# A nanobody against a putative polyhydroxyalkanoic acid system protein

The starting design was a 118-residue nanobody (VHH) that sat against the helices and loops of a putative polyhydroxyalkanoic acid system protein from Cyclonatronum. None of these binders was made or assayed, so every structure and binding effect is a prediction.

Target sequence: MKLTRKHSKSKEEVREALDSIAGDMQKKFGIGHKWEGETLRFNGNLVSGYIANSGDEITVDLKKSFFLPVPESTLKGWVEEYFNKYLG

Starting nanobody: QVQLVETGGGLVQAGGSLRLSCATSGFTIRYYLPGWYRQAPGKERELVASIISDVYINYADSVKGRFTISRDNAKNTISLEMNSLKPDDTAVYYCNIDRIFGPNSENWGQGTQVTVSS

In silico complex, binder last:
Amino acid sequence: MKLTRKHSKSKEEVREALDSIAGDMQKKFGIGHKWEGETLRFNGNLVSGYIANSGDEITVDLKKSFFLPVPESTLKGWVEEYFNKYLG
Amino acid sequence: QVQLVETGGGLVQAGGSLRLSCATSGFTIRYYLPGWYRQAPGKERELVASIISDVYINYADSVKGRFTISRDNAKNTISLEMNSLKPDDTAVYYCNIDRIFGPNSENWGQGTQVTVSS
Repeated sequence: MKLTRKHSKSKEEVREALDSIAGDMQKKFGIGHKWEGETLRFNGNLVSGYIANSGDEITVDLKKSFFLPVPESTLKGWVEEYFNKYLG
Repeated sequence: QVQLVETGGGLVQAGGSLRLSCATSGFTIRYYLPGWYRQAPGKERELVASIISDVYINYADSVKGRFTISRDNAKNTISLEMNSLKPDDTAVYYCNIDRIFGPNSENWGQGTQVTVSS
């Protein structure tokens, strides 16, 4: 799934929010992540791809594996719901 | 609405076994990702095990080889078999059903106490 959103949050605010979400995903489901600059990367058997912040725009490019028993549209809905609430 | 009822806790000697069960009700969600969590006194709640499919099961390192998570979709139950229990396993155990991306679920049950004596 792919999603792009403009925003006016600071780099620090976005970093903290994404770090919290990634931490929860690791704690709950064992999904690994790493930071490469302002890009959060997921490299796992369930979800892979990245979330990047250019300073005024967040780009999400995530893929689900067939091991995840939800449609890609459901994953996209969860991501959209979060960023709509977070970015207002 | 959504209800999660944990059962099967109790007092057990080190090396013993317990089977926890989680009855789920009030869900109309077609897709859910069940897991068992625990919280010891003075610690944060931590994931113990999650089961996404029969071939994708995750365990905390501290419980690998001793605990087994399973699910029965026909009965809407999630189980945790706990073997070779240690005093460090003493905690309140919770089940939960969550989305993979987004804010944490707020639908926690009361939990079930597991106490492992030395």

Numbering runs sequentially along each chain, without an antibody scheme. In the binder's CDR3, F101 lay among target I21, M25, I51, V79, Y82 and F83, while I100 met target F29, I31, V47, L68 and W78. Beside this hydrophobic center, binder D98 and R99 formed salt bridges with target K28 and E81, respectively. CDR1 and CDR2 reached the target's loops.

## Target K28 and the neighboring hydrophobic surface

The first mutant carried N104→G and E106→D in CDR3. N104 had lain against target K28 and hydrogen-bonded to it, whereas E106 had no steady partner. Computed binding went down from the starting design, which remained the reference, meaning the best design so far. The mutant could not be placed confidently on the target. Glycine lacks asparagine's amide and loosens the backbone, and either change may have hurt.

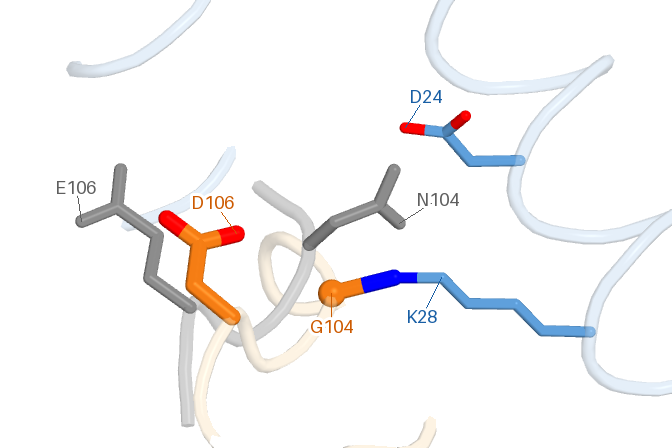
N104→G and E106→D near target D24 and K28, with old side chains gray, new ones orange and target residues blue. Dashes in these pictures mark polar contacts in a single prediction; some don't hold up in repeat predictions, and the text doesn't count them.

Next came T28→P in CDR1 and I52→L in CDR2. Binder T28 had made no lasting contact, while I52 rested on target F29 and L46. The predicted effect was negative, and no reliable pose emerged. Proline may have constrained CDR1, but its effect could not be separated from leucine's.

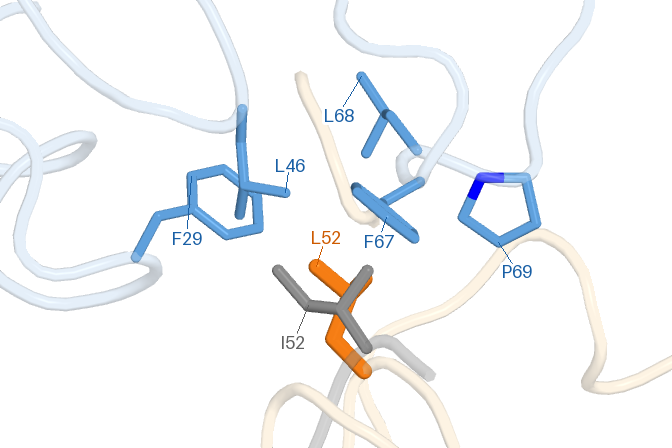
I52→L beside target F29, L46 and L68.

S53→V in CDR2 was then paired with N104→G. S53 had only grazed target F67, and N104 had held target K28. Computed binding fell, leaving the placement uncertain. The lost amide was again a possible cause.

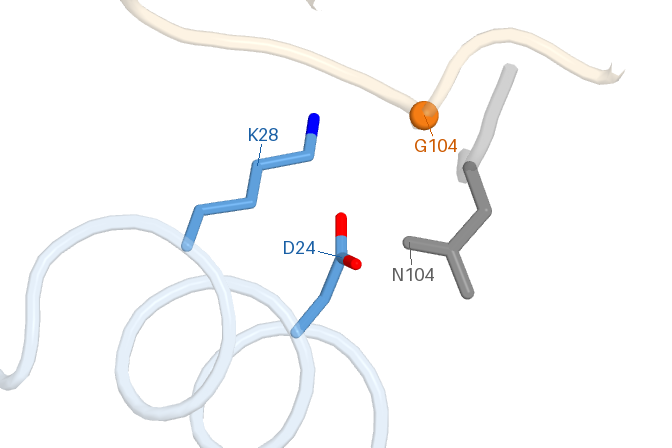
N104→G near target D24 and K28.

Y31→M, I52→V and D98→E changed all three loops. Y31 had touched target P71, I52 target F29 and L46, and D98 target K28. The predicted effect was negative, with no dependable view of the new contacts. Although glutamate kept the charge, its extra length may have misaligned the salt bridge, while the other mutations trimmed packing surface.

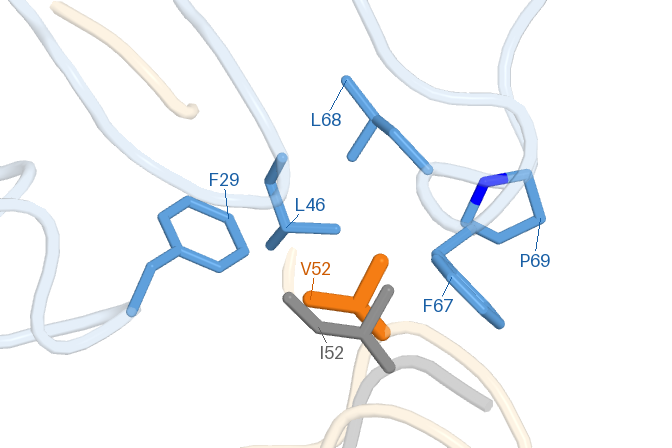
I52→V beside target F29, L46 and P69.

Another mutant combined Y31→H, V55→L and F101→Y. Y31 had leaned on target P71, V55 had brushed target F67, and F101 had occupied the target's hydrophobic pocket around M25 and V79. Computed binding declined, and the pose was unresolved. Tyrosine's hydroxyl is costly to bury without a partner, which might explain part of the loss.

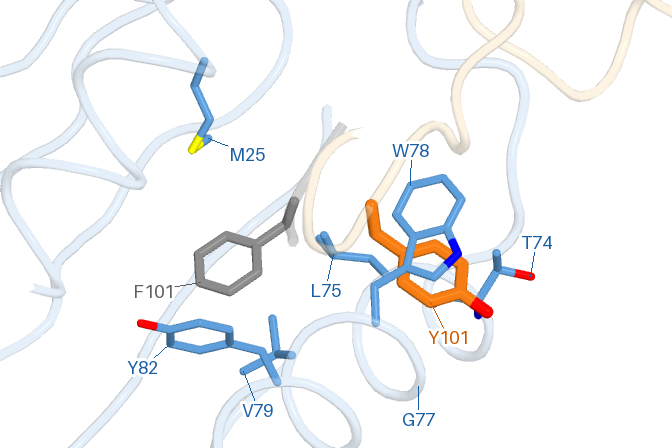
F101→Y laid onto the reference pose, among target M25, W78, V79 and Y82.

I52→L and N104→G were then tried together, replacing residues that had met target F29 and L46, and target K28, respectively. Their predicted effect was negative. There was no trustworthy pose to explain it, though the recurrence of N104→G cast suspicion on glycine.

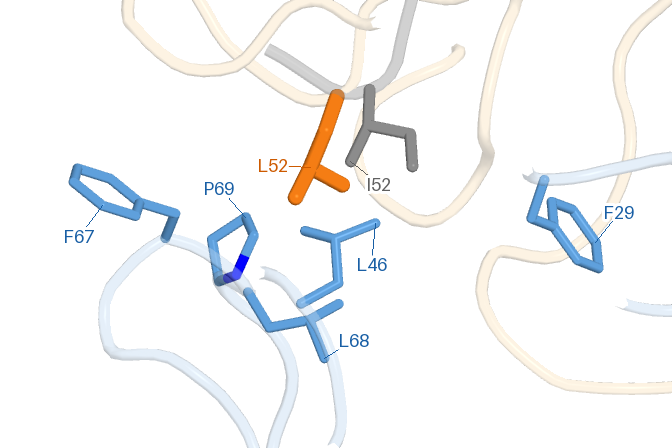
I52→L with target F29, L46 and F67.

## CDR2 and the CDR3 tip

The adjacent mutations I52→L and S53→V altered CDR2 where it had rested on target F29 and L46 and skimmed target F67. Computed binding went down, and the nanobody found no convincing position. Valine, branched close to the backbone, may have suited this loop less well than serine.

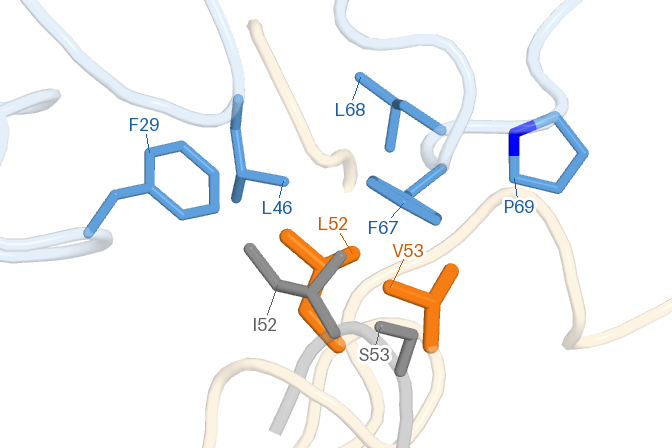
I52→L and S53→V near target F29, L46 and F67.

S50→Y, F101→M and S105→Y followed. S50 had hydrogen-bonded to the backbone of target K28, F101 had filled the pocket, and S105 had no regular partner. The predicted effect was negative, with the new contacts undetermined. Tyrosine could have crowded position 50, and flexible methionine may have replaced a flat ring poorly.

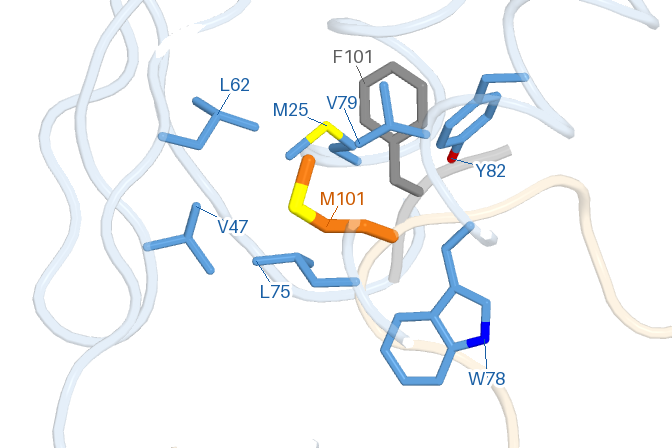
F101→M among target M25, L62, W78 and Y82.

The next mutant carried N58→I and R99→L. N58 had lightly touched target F29 and G30, while R99 lay along target W78 and paired with target E81. Computed binding dropped, and no clear pose resulted. Leucine cannot form a salt bridge, a plausible cost even if it preserved some packing.

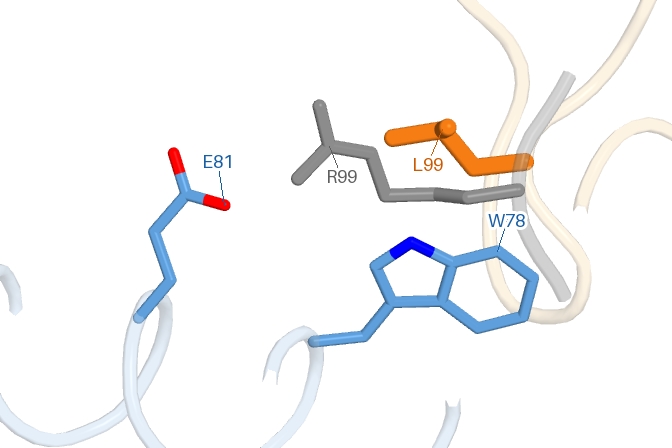
R99→L laid onto the reference pose, beside target W78 and E81.

I52→L was next combined with G102→A. I52 had contacted target F29 and L46, and G102 had just reached target I21 and K28. Computed binding went up, and both mutations were carried into a new reference.

L52 kept target L46 and exchanged F29 for L68 and P69, while A102 only grazed target I21, D24 and K28. I100 traded target I31 for M25, and F101 gained target L62. Binder S50 lost its hydrogen bond, and Y56 left target N45. Because the earlier I52→L mutants had lost ground, leucine's value apparently depended on its companions. Alanine may have steadied the CDR3 tip, but it was never tried alone.

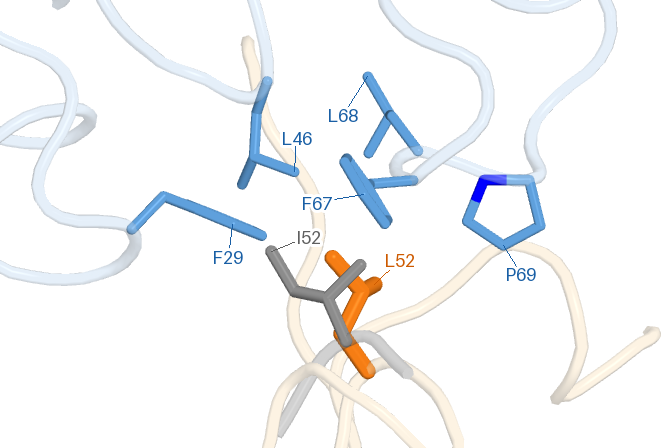
I52→L among target F29, L46, L68 and P69.

On this reference, Y31→L and F101→L replaced two aromatic residues. Y31 had covered target V70 and P71, and F101 had met target I21, M25, I51, L62, W78, V79 and Y82. The predicted effect was strongly negative, and the complex could not be modelled confidently. Hydrophobicity alone seemed insufficient, with ring size or shape probably mattering at one or both sites.

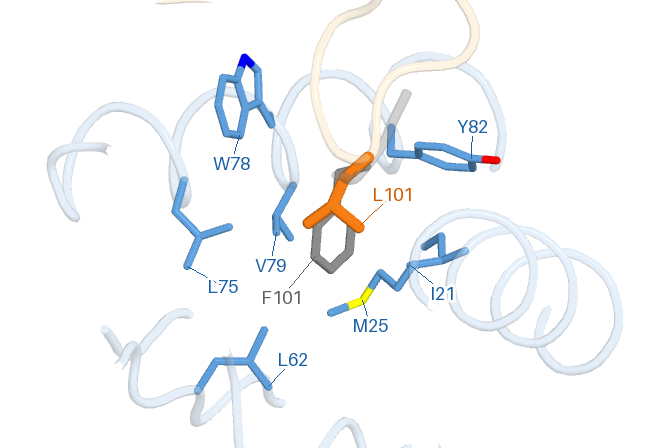
F101→L among target I21, M25, L62 and Y82.

L52→A and R99→E came next. L52 had lain against target L46, L68 and P69, and R99 against target W78 and E81. Computed binding fell steeply, without a credible pose. Alanine probably left a gap, and glutamate would have put a negative charge beside target E81.

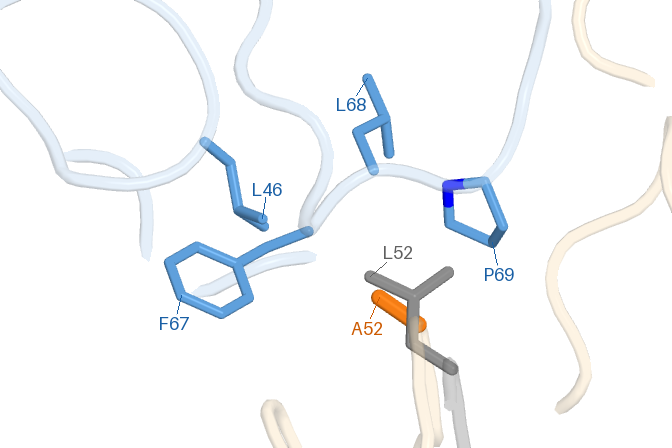
L52→A beside target L46, L68 and P69.

## The rim and the loops around the pocket

P34→S, Y56→I and E106→D were introduced together. Y56 had rested on target L46 and F67, while neither P34 nor E106 had consistently reached the target. The predicted effect was strongly positive, and this mutant became the reference.

S34 remained out of steady contact, and I56 only brushed target L46 and F67. D106, however, formed a salt bridge with target K28. Binder P103 also settled against target E81, its backbone hydrogen-bonding to target K85 and Y86. Better seating of CDR3 along this polar rim probably helped. Yet E106→D had also appeared in the unfavorable first mutant, alongside N104→G, so no single mutation could take the credit.

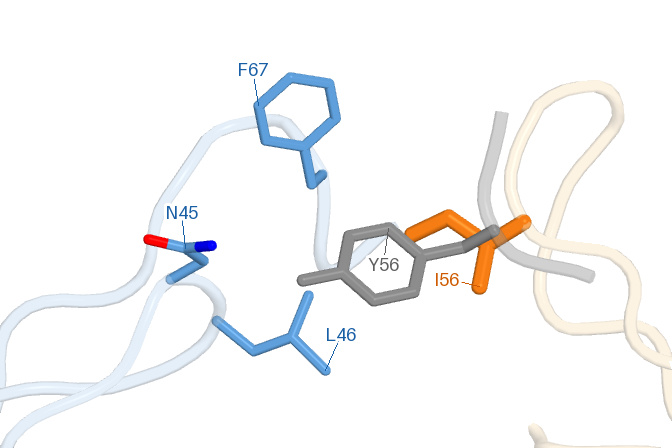
Y56→I near target N45, L46 and F67.

S34→N, I100→F and N104→G followed. S34 had no steady partner, I100 had touched target M25, F29, L75 and W78, and N104 now hydrogen-bonded to target K85. Computed binding went down sharply.

N34 made no lasting contact, F100 kept isoleucine's neighbors, and G104 lost the hydrogen bond. Binder S53 gained target P69, but L52 left target L46 and P69, and F101 left target I51. The bulkier ring may have shifted the interface just as glycine removed an anchor at its rim.

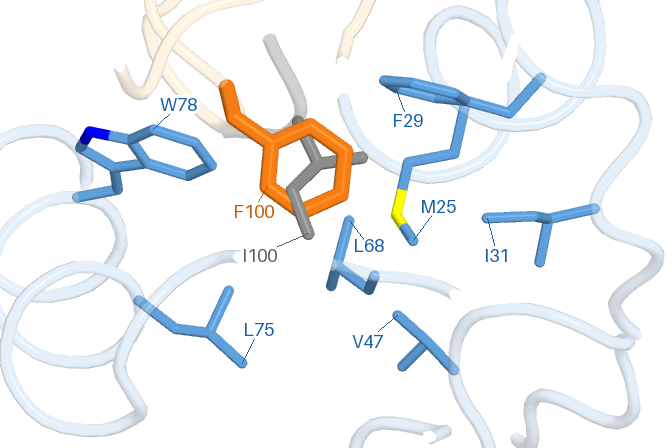
I100→F among target M25, F29, L75 and W78.

The pair S53→V and N104→G was revisited on this reference, where S53 had no consistent contact and N104 held target K85. The predicted effect was large and negative, and the placement was unreliable. Every mutant containing N104→G had lost ground, suggesting that asparagine helped through hydrogen bonding or loop shape.

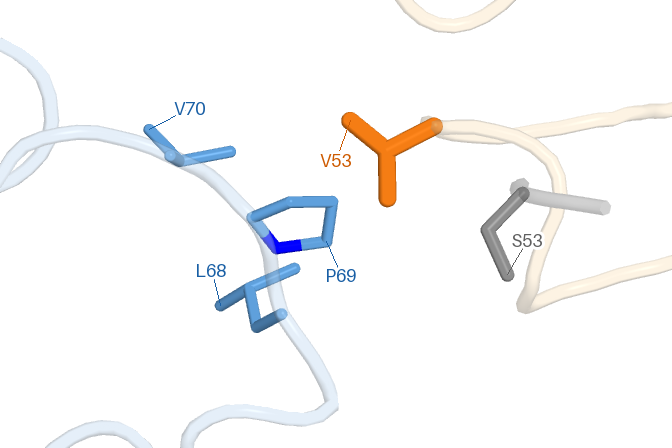
S53→V near target L68, P69 and V70.

Another mutant joined R30→Q, S53→V and D54→E. Binder R30 had skimmed target P69, while S53 and D54 had no stable partners. Computed binding dropped markedly, with no well-defined pose. Such sparse contacts did not explain the loss, though a change in CDR2 shape was possible.

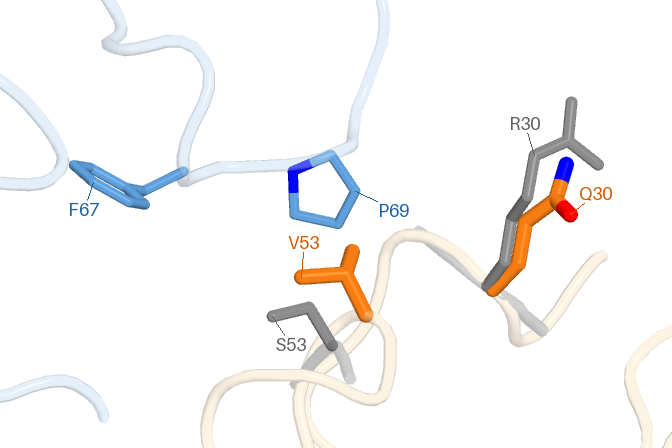
S53→V and R30→Q laid onto the reference pose, near target F67 and P69.

## The whole interface

The best design carried P34→S, I52→L, Y56→I, G102→A and E106→D. Its computed binding was far above that of the starting design, and its interface was predicted with moderate confidence.

Final nanobody: QVQLVETGGGLVQAGGSLRLSCATSGFTIRYYLSGWYRQAPGKERELVASILSDVIINYADSVKGRFTISRDNAKNTISLEMNSLKPDDTAVYYCNIDRIFAPNSDNWGQGTQVTVSS

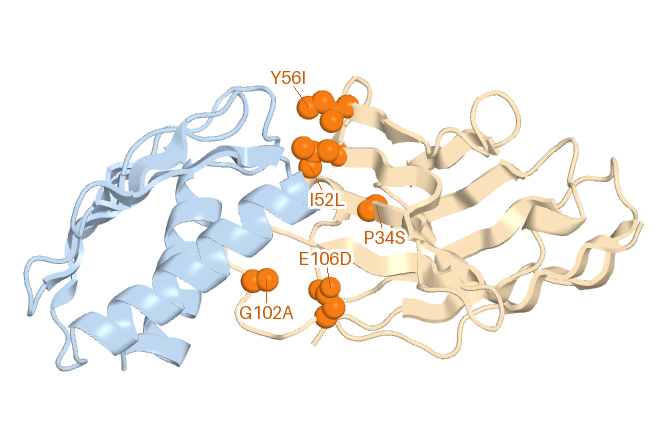
The final complex, with the target pale blue, the binder pale orange and side chains that differ from the start as orange spheres.

The predictions favored a hydrophobic CDR3 tip, with phenylalanine at binder position 101 in the pocket and isoleucine at 100 against target M25, F29, L75 and W78. Around it, binder Y31 covered target V70, P71, T74 and W78, Y32 met target W78, and L33 met target K28 and F29. Leucine at 52, accompanied by alanine at 102, reached target L46 and P69.

At the rim, they favored complementary polar groups: aspartates at 98 and 106 for target K28, arginine at 99 for target E81, asparagine at 104 for target K85, and the P103 backbone for target K85 and Y86.

Since mutations always came in groups, the cautions are inferences. The predictions disfavored combinations that replaced binder F101 or Y31, enlarged I100, shortened residue 52, removed or reversed the charge of R99, or introduced valine at 53 or glycine at 104.